# Fitting a minibinder to an Ilyobacter HesB/YadR/YfhF-family protein

This site on a HesB/YadR/YfhF-family protein from Ilyobacter posed a mixed chemical problem. Much of it lay in loops, with hydrophobic side chains close to charged groups, so a binder had to cover greasy surface without leaving polar atoms buried and unpaired.

Target sequence: MEISIEENVKKYLIKKEKMILEITYDDPKGCCTPYTPAVQVKAFKEYPNKNSYKSFQVDEFSVFLENSLLEENGFRVYSQVKLPFLPMVIEIEKL

Starting minibinder, 87 residues: GMSKEEEKYLMLLLKTLLLAIRNNFDKEEIEIIVDAIRKYLEKYAPDLVIEEYEGEEAPGLYFVIADNASEGRIRRFRVLRKSDANQ

Backbone model:
Amino acid sequence: MEISIEENVKKYLIKKEKMILEITYDDPKGCCTPYTPAVQVKAFKEYPNKNSYKSFQVDEFSVFLENSLLEENGFRVYSQVKLPFLPMVIEIEKL
Amino acid sequence: GMSKEEEKYLMLLLKTLLLAIRNNFDKEEIEIIVDAIRKYLEKYAPDLVIEEYEGEEAPGLYFVIADNASEGRIRRFRVLRKSDANQ
Repeated sequence: MEISIEENVKKYLIKKEKMILEITYDDPKGCCTPYTPAVQVKAFKEYPNKNSYKSFQVDEFSVFLENSLLEENGFRVYSQVKLPFLPMVIEIEKL
Repeated sequence: GMSKEEEKYLMLLLKTLLLAIRNNFDKEEIEIIVDAIRKYLEKYAPDLVIEEYEGEEAPGLYFVIADNASEGRIRRFRVLRKSDANQ
């Protein structure tokens, strides 16, 4: 299982002290956005969930992965959207 | 109407909103993004409005639909003509 995090995302998350990532499968109910991900990522300062997800240490980050995703080859966490004066949003893709 | 470049930037703002909801951003951070979209529409497409809505079907030109795990619900936003937003 390979999980990588783009450097600018690492810097942002460290600055915000959000050192815990949760990666889950999302089955969106809607349509008509320019983006339709099957996988989503969330960042936390403190992990609020009690679950049986597998945890991985990726650099400075604790990454919790939903069990349905354990058979994937890997994930890349990145940020392509760069908008001034807005918070950085984080994206994810399957490898 | 909007130029192709202006519409492209609107799409980028809507993607930002989608990802913020899915990234578990707090209410204040989401409102900053919604306000940015509202201001952008006021400047470049003043005949359009963005609003949050309920229900599975609604008229609109563009949609942002995303699961907000912190609230345990789906958030739904639409961009539509002001003439069609007669609620």

All structures and binding changes were computed, and none was checked by experiment.

## 1. F25Y

F25Y was predicted to be affinity-neutral. In a binder loop, Phe25 had rested against target Pro87, Met88 and Val89. Tyrosine gave up Val89 but hydrogen-bonded to the Met88 backbone, perhaps an even trade. Elsewhere, binder Phe63 reached target Cys31, and binder Asn24 left target Phe44. The starting design remained the running best.

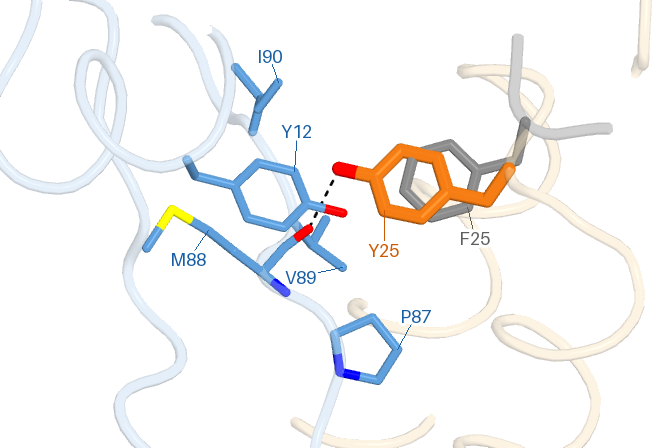
F25Y, with the old side chain gray, the new one orange, and target residues including Pro87, Met88 and Val89 blue. Throughout, dashed lines are the polar contacts of just the one model drawn; only those that persist from model to model count as bonds in the text.

## 2. L13F

With L13F, the modelled complex seemed about as tightly bound. Leu13, in the binder's first helix, had only grazed target Leu83 and Leu86. Phenylalanine settled against both, but binder Tyr9 lost its contact with Leu83, possibly cancelling the benefit. Leucine stayed.

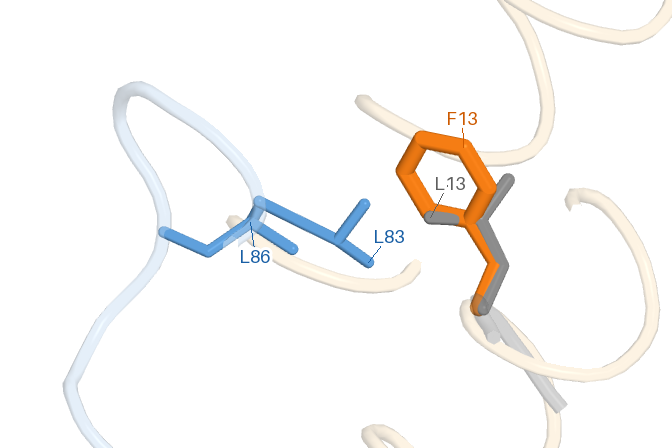
L13F beside target Leu83 and Leu86.

## 3. K15M

The K15M candidate was predicted to associate less readily than the running best and was dropped. From the binder's first helix, Lys15 had touched target Tyr35 and Val81 and formed a salt bridge with Glu91. Methionine yielded no reliable docking geometry, suggesting that a similar length could not replace the charge.

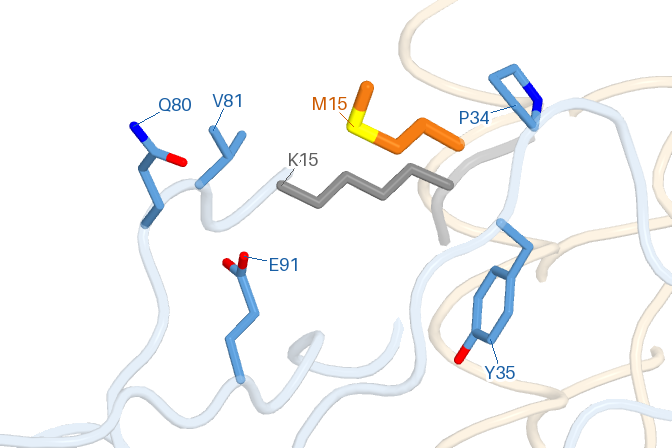
K15M with target Tyr35, Val81 and Glu91.

## 4. L19R

Next came L19R, which was predicted to hurt binding. Leu19, one turn further along the binder helix, had lain against target Val89 and Glu91. The arginine candidate could not be placed with confidence and was discarded. Burying its charge probably cost more than pairing with the nearby glutamate could repay.

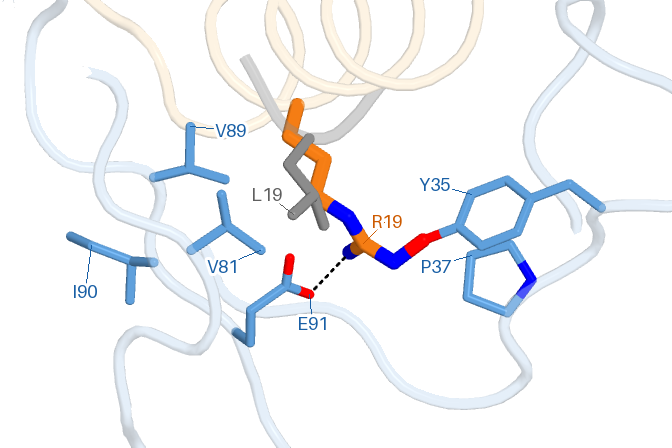
L19R near target Val81, Val89 and Glu91.

## 5. L18T

The prediction for L18T was little change in affinity. Binder Leu18, in the first helix, had leaned on target Tyr35, whereas the shorter threonine made no lasting contact. Binder Ala69 meanwhile met target Lys42, so the lost packing was apparently dispensable or compensated. The substitution was not kept.

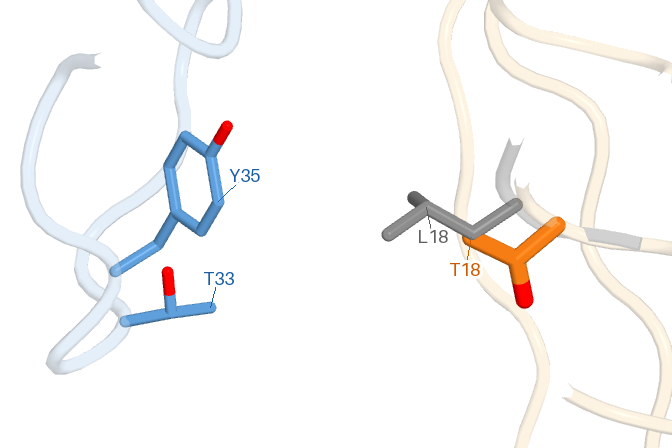
L18T near target Thr33 and Tyr35.

## 6. N24L

With N24L, the computed complex seemed more loosely bound, so asparagine stayed. Binder Asn24 had contacted target Phe44, and leucine left the binding arrangement uncertain. Since F25Y had shed that contact harmlessly, the cause may have been this binder loop's need for asparagine's polarity or backbone geometry.

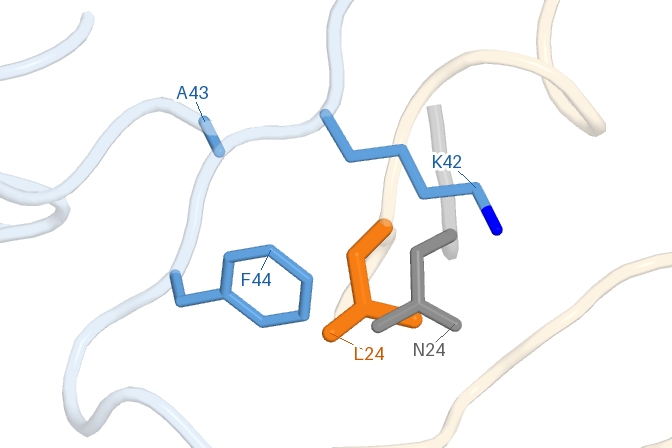
N24L beside target Lys42, Ala43 and Phe44.

## 7. N23M

The N23M candidate was expected to bind less readily than the running best and was set aside. Asn23, ending the binder's first helix, had hydrogen-bonded to the backbone of target Val41 and Ile90 while nestling against Ile90. Methionine lacked the amide for those bonds, a plausible reason why no dependable complex emerged.

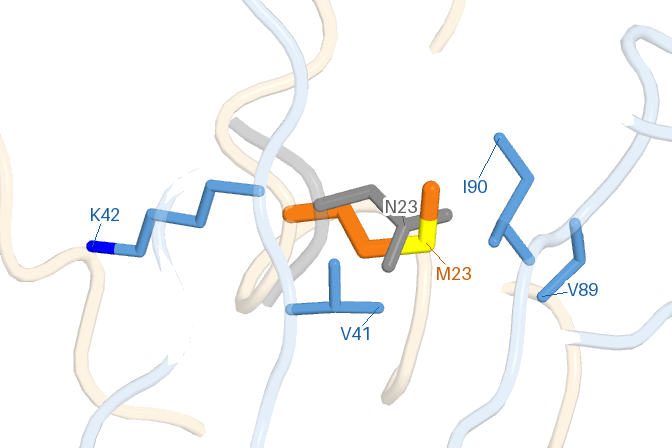
N23M with target Val41 and Ile90.

## 8. T16W

T16W followed, and it hurt predicted binding. Thr16, in the binder's first helix, had fitted against target Leu83 and Val89. Although those neighbours were hydrophobic, tryptophan gave no convincing placement, perhaps because its ring was too large for the space. Threonine was retained.

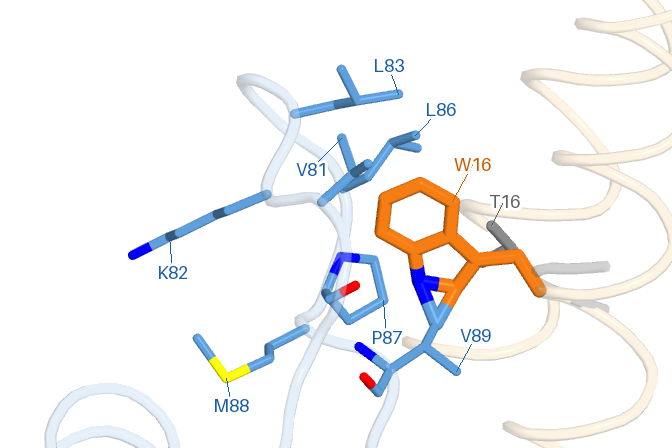
T16W among target Val81, Leu83, Leu86 and Val89.

## 9. D67K

D67K was computed to be affinity-reducing and was dropped. Asp67, in the binder's second strand, had made no persistent target contact, yet lysine left the docking unresolved. The contacts did not explain this, though charge reversal might have disturbed the binder's own fold.

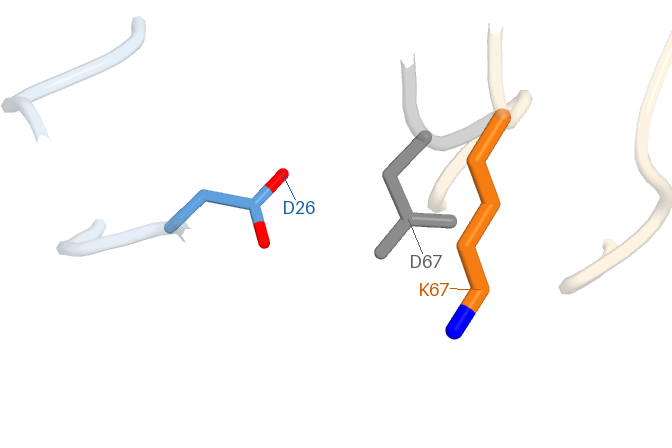
D67K with target Asp26.

## 10. N23W

With N23W, the modelled complex seemed less tightly bound. No trustworthy arrangement replaced the one in which binder Asn23 bonded to the backbone of target Val41 and Ile90. Like methionine, tryptophan presumably could not reproduce the amide's bonding, and it added considerable bulk. Asparagine stayed.

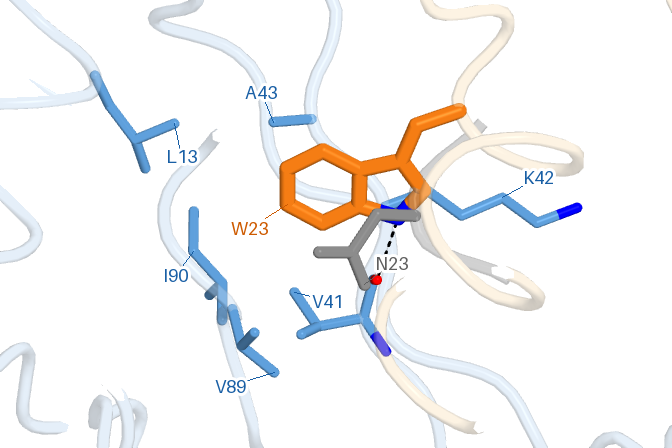
N23W near target Val41, Ala43 and Ile90.

## 11. R22D

The R22D candidate was predicted to associate less readily than the running best and was discarded. Arg22, in the binder's first helix, had formed a salt bridge with target Asp26. Aspartate produced no well-defined complex, probably because it set one negative charge against another.

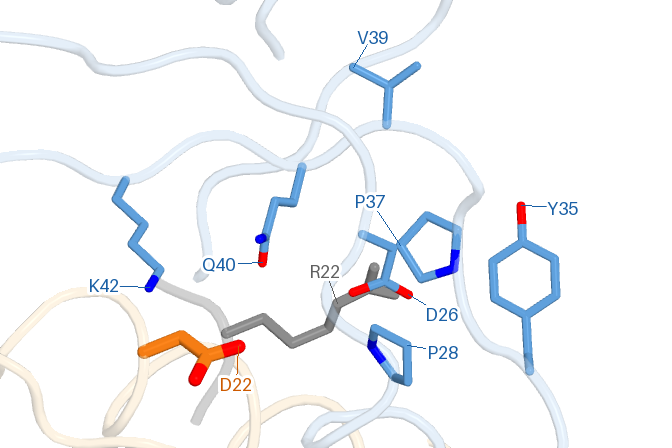
R22D with target Asp26, Pro37 and Lys42.

## 12. F63Q

Next came F63Q, which was predicted to help binding. Phe63, in the binder's second strand, had pressed on target Cys32, whereas glutamine only brushed Cys31, Cys32 and Thr33. Binder Ala69 gained contact with target Lys42, but that had also happened in neutral candidates. A polar side chain may simply have suited this spot better. This candidate became the running best.

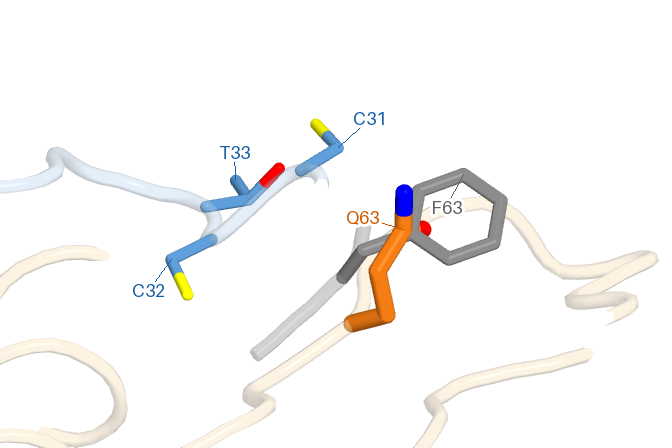
F63Q beside target Cys31, Cys32 and Thr33.

## 13. K15R

K15R was computed to be affinity-neutral and was not kept. Arginine preserved the binder's salt bridge to target Glu91 while exchanging target Tyr35 and Val81 for Pro34. Among other shifts, binder Leu18 met target Thr36, and binder Arg22 lost its bridge to target Asp26. Taken with K15M, this suggested that charge mattered more here than exact packing.

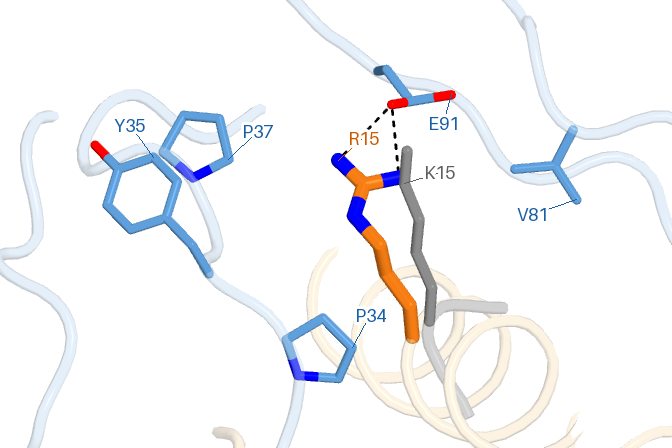
K15R with target Pro34, Tyr35, Val81 and Glu91.

## 14. A66G

With A66G, the modelled complex seemed more tightly bound. Neither residue at this position in the binder's second strand held a target contact. Binder Ile65 gained target Cys32, while binder Lys15 and Leu19 left target Tyr35 and binder Arg22 left target Pro37. Glycine may have acted indirectly by letting the strand adjust. It joined F63Q in the running best.

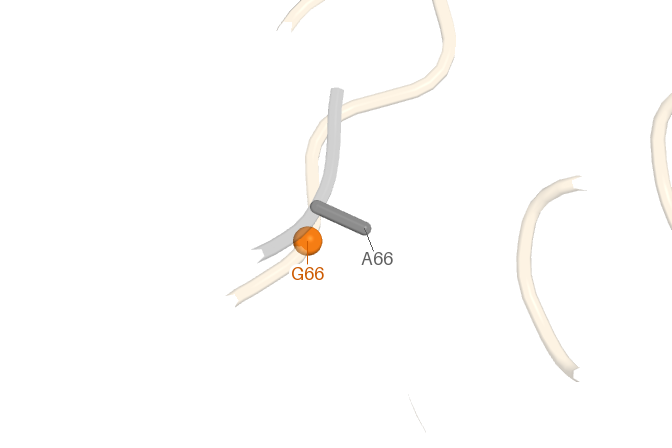
A66G, with no target residue close enough to be drawn.

## 15. F25N

The F25N candidate was predicted to associate more readily than the running best and replaced it. Asparagine surrendered the binder loop's packing against target Pro87, Met88 and Val89 and hydrogen-bonded to the Met88 backbone. Neighbouring binder Asp26 gained salt bridges to target Lys16 and Lys18, while contacts with target Thr33, Pro34 and Pro37 lapsed. Tyrosine had also bonded to Met88 without benefit, so the gain may have come from a smaller residue letting the loop reach the lysines.

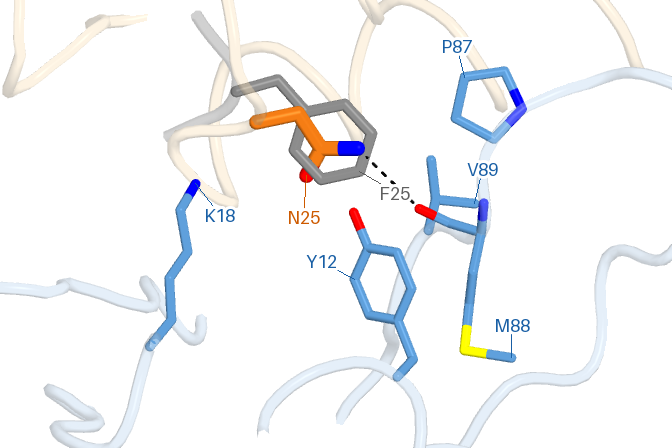
F25N near target Lys18, Pro87, Met88 and Val89.

## 16. L18W

L18W followed, and it left predicted binding about the same. Binder Leu18 by now had no stable target contact, and tryptophan reached target Pro28. With both threonine and tryptophan tolerated, this helix position appeared peripheral. Leucine stayed.

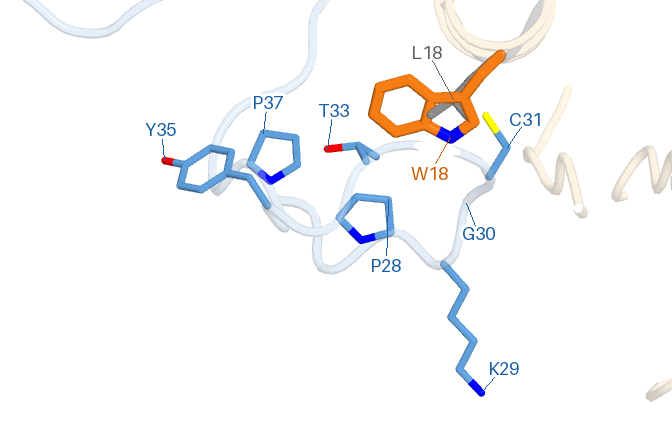
L18W near target Pro28, Tyr35 and Pro37.

## 17. I65L

The prediction for I65L was essentially unchanged affinity. Ile65, in the binder's second strand, had only skimmed target Gly30, and leucine made no consistent contact. There was apparently little to lose, and the running best stood.

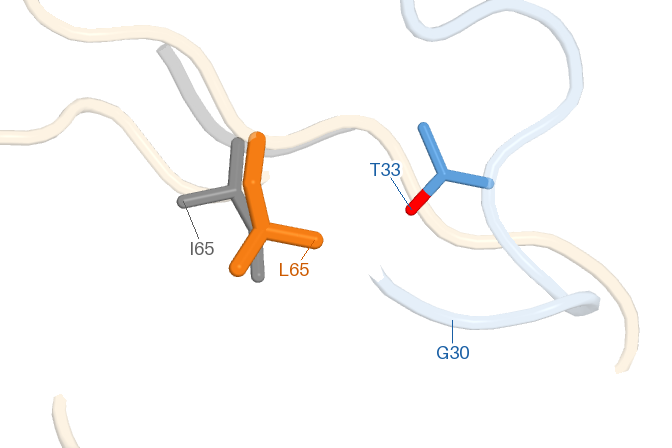
I65L with target Gly30 and Thr33.

## 18. N23L

With N23L, the computed complex seemed far more loosely bound, and the candidate was dropped. Leucine lay against target Val41, Lys42, Ala43 and Ile90 and kept the main-chain bond to Ala43, but lost asparagine's hydrogen bonds to the Val41 and Ile90 backbone. Binder Lys15, Asn25 and Asp26 also parted from target Val81, Met88 and Lys16, respectively. Because leucine was close to asparagine in size, the missing amide was the likely cause.

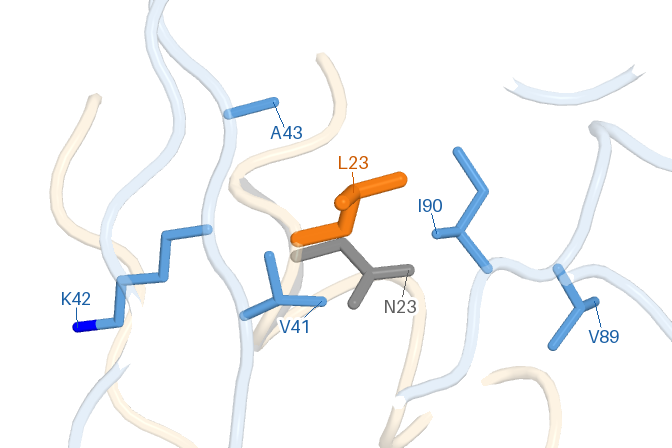
N23L among target Val41, Lys42, Ala43 and Ile90.

## What the predictions favored

The best design carried F25N, F63Q and A66G and was predicted to bind far better than the start.

Final sequence: GMSKEEEKYLMLLLKTLLLAIRNNNDKEEIEIIVDAIRKYLEKYAPDLVIEEYEGEEAPGLYQVIGDNASEGRIRRFRVLRKSDANQ

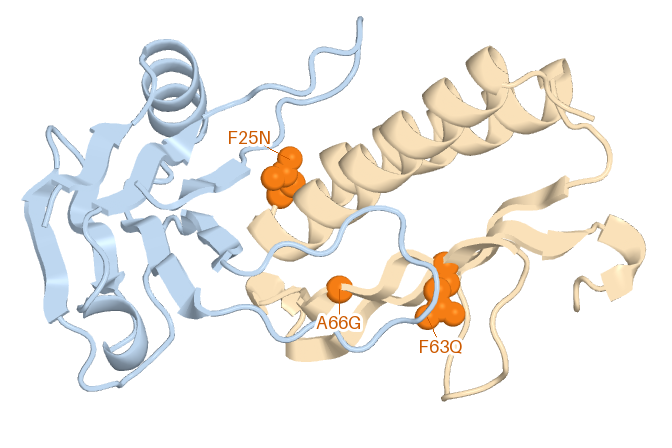
The final complex, with the target pale blue, the binder pale orange, and side chains that differ from the start as orange spheres.

The binder's first helix carried much of this confidently modelled interface. Its Tyr9, Leu12, Thr16 and Leu19 covered the hydrophobic patch of target Val81, Leu83 and Val89. The predictions favored a compact residue at binder position 16, a nonpolar one at 19, and positive charges at 15 and 22, facing target Glu91 and Asp26. They most clearly favored binder Asn23, whose amide bonded to the target backbone.

Beyond that helix, they favored asparagines at binder positions 24 and 25, with binder Asp26 paired to target Lys16 and Lys18, and the second helix resting on target Leu86 and Pro87. Glutamine at binder position 63 and glycine at 66 were preferred for less certain reasons.

Larger aromatic residues at binder positions 13 and 18 brought no predicted benefit. The changes to avoid, by these predictions, were lost charge at 15, bulk at 16, arginine at 19, reversed charge at 22 or 67, and hydrophobic replacements for the asparagines at 23 and 24.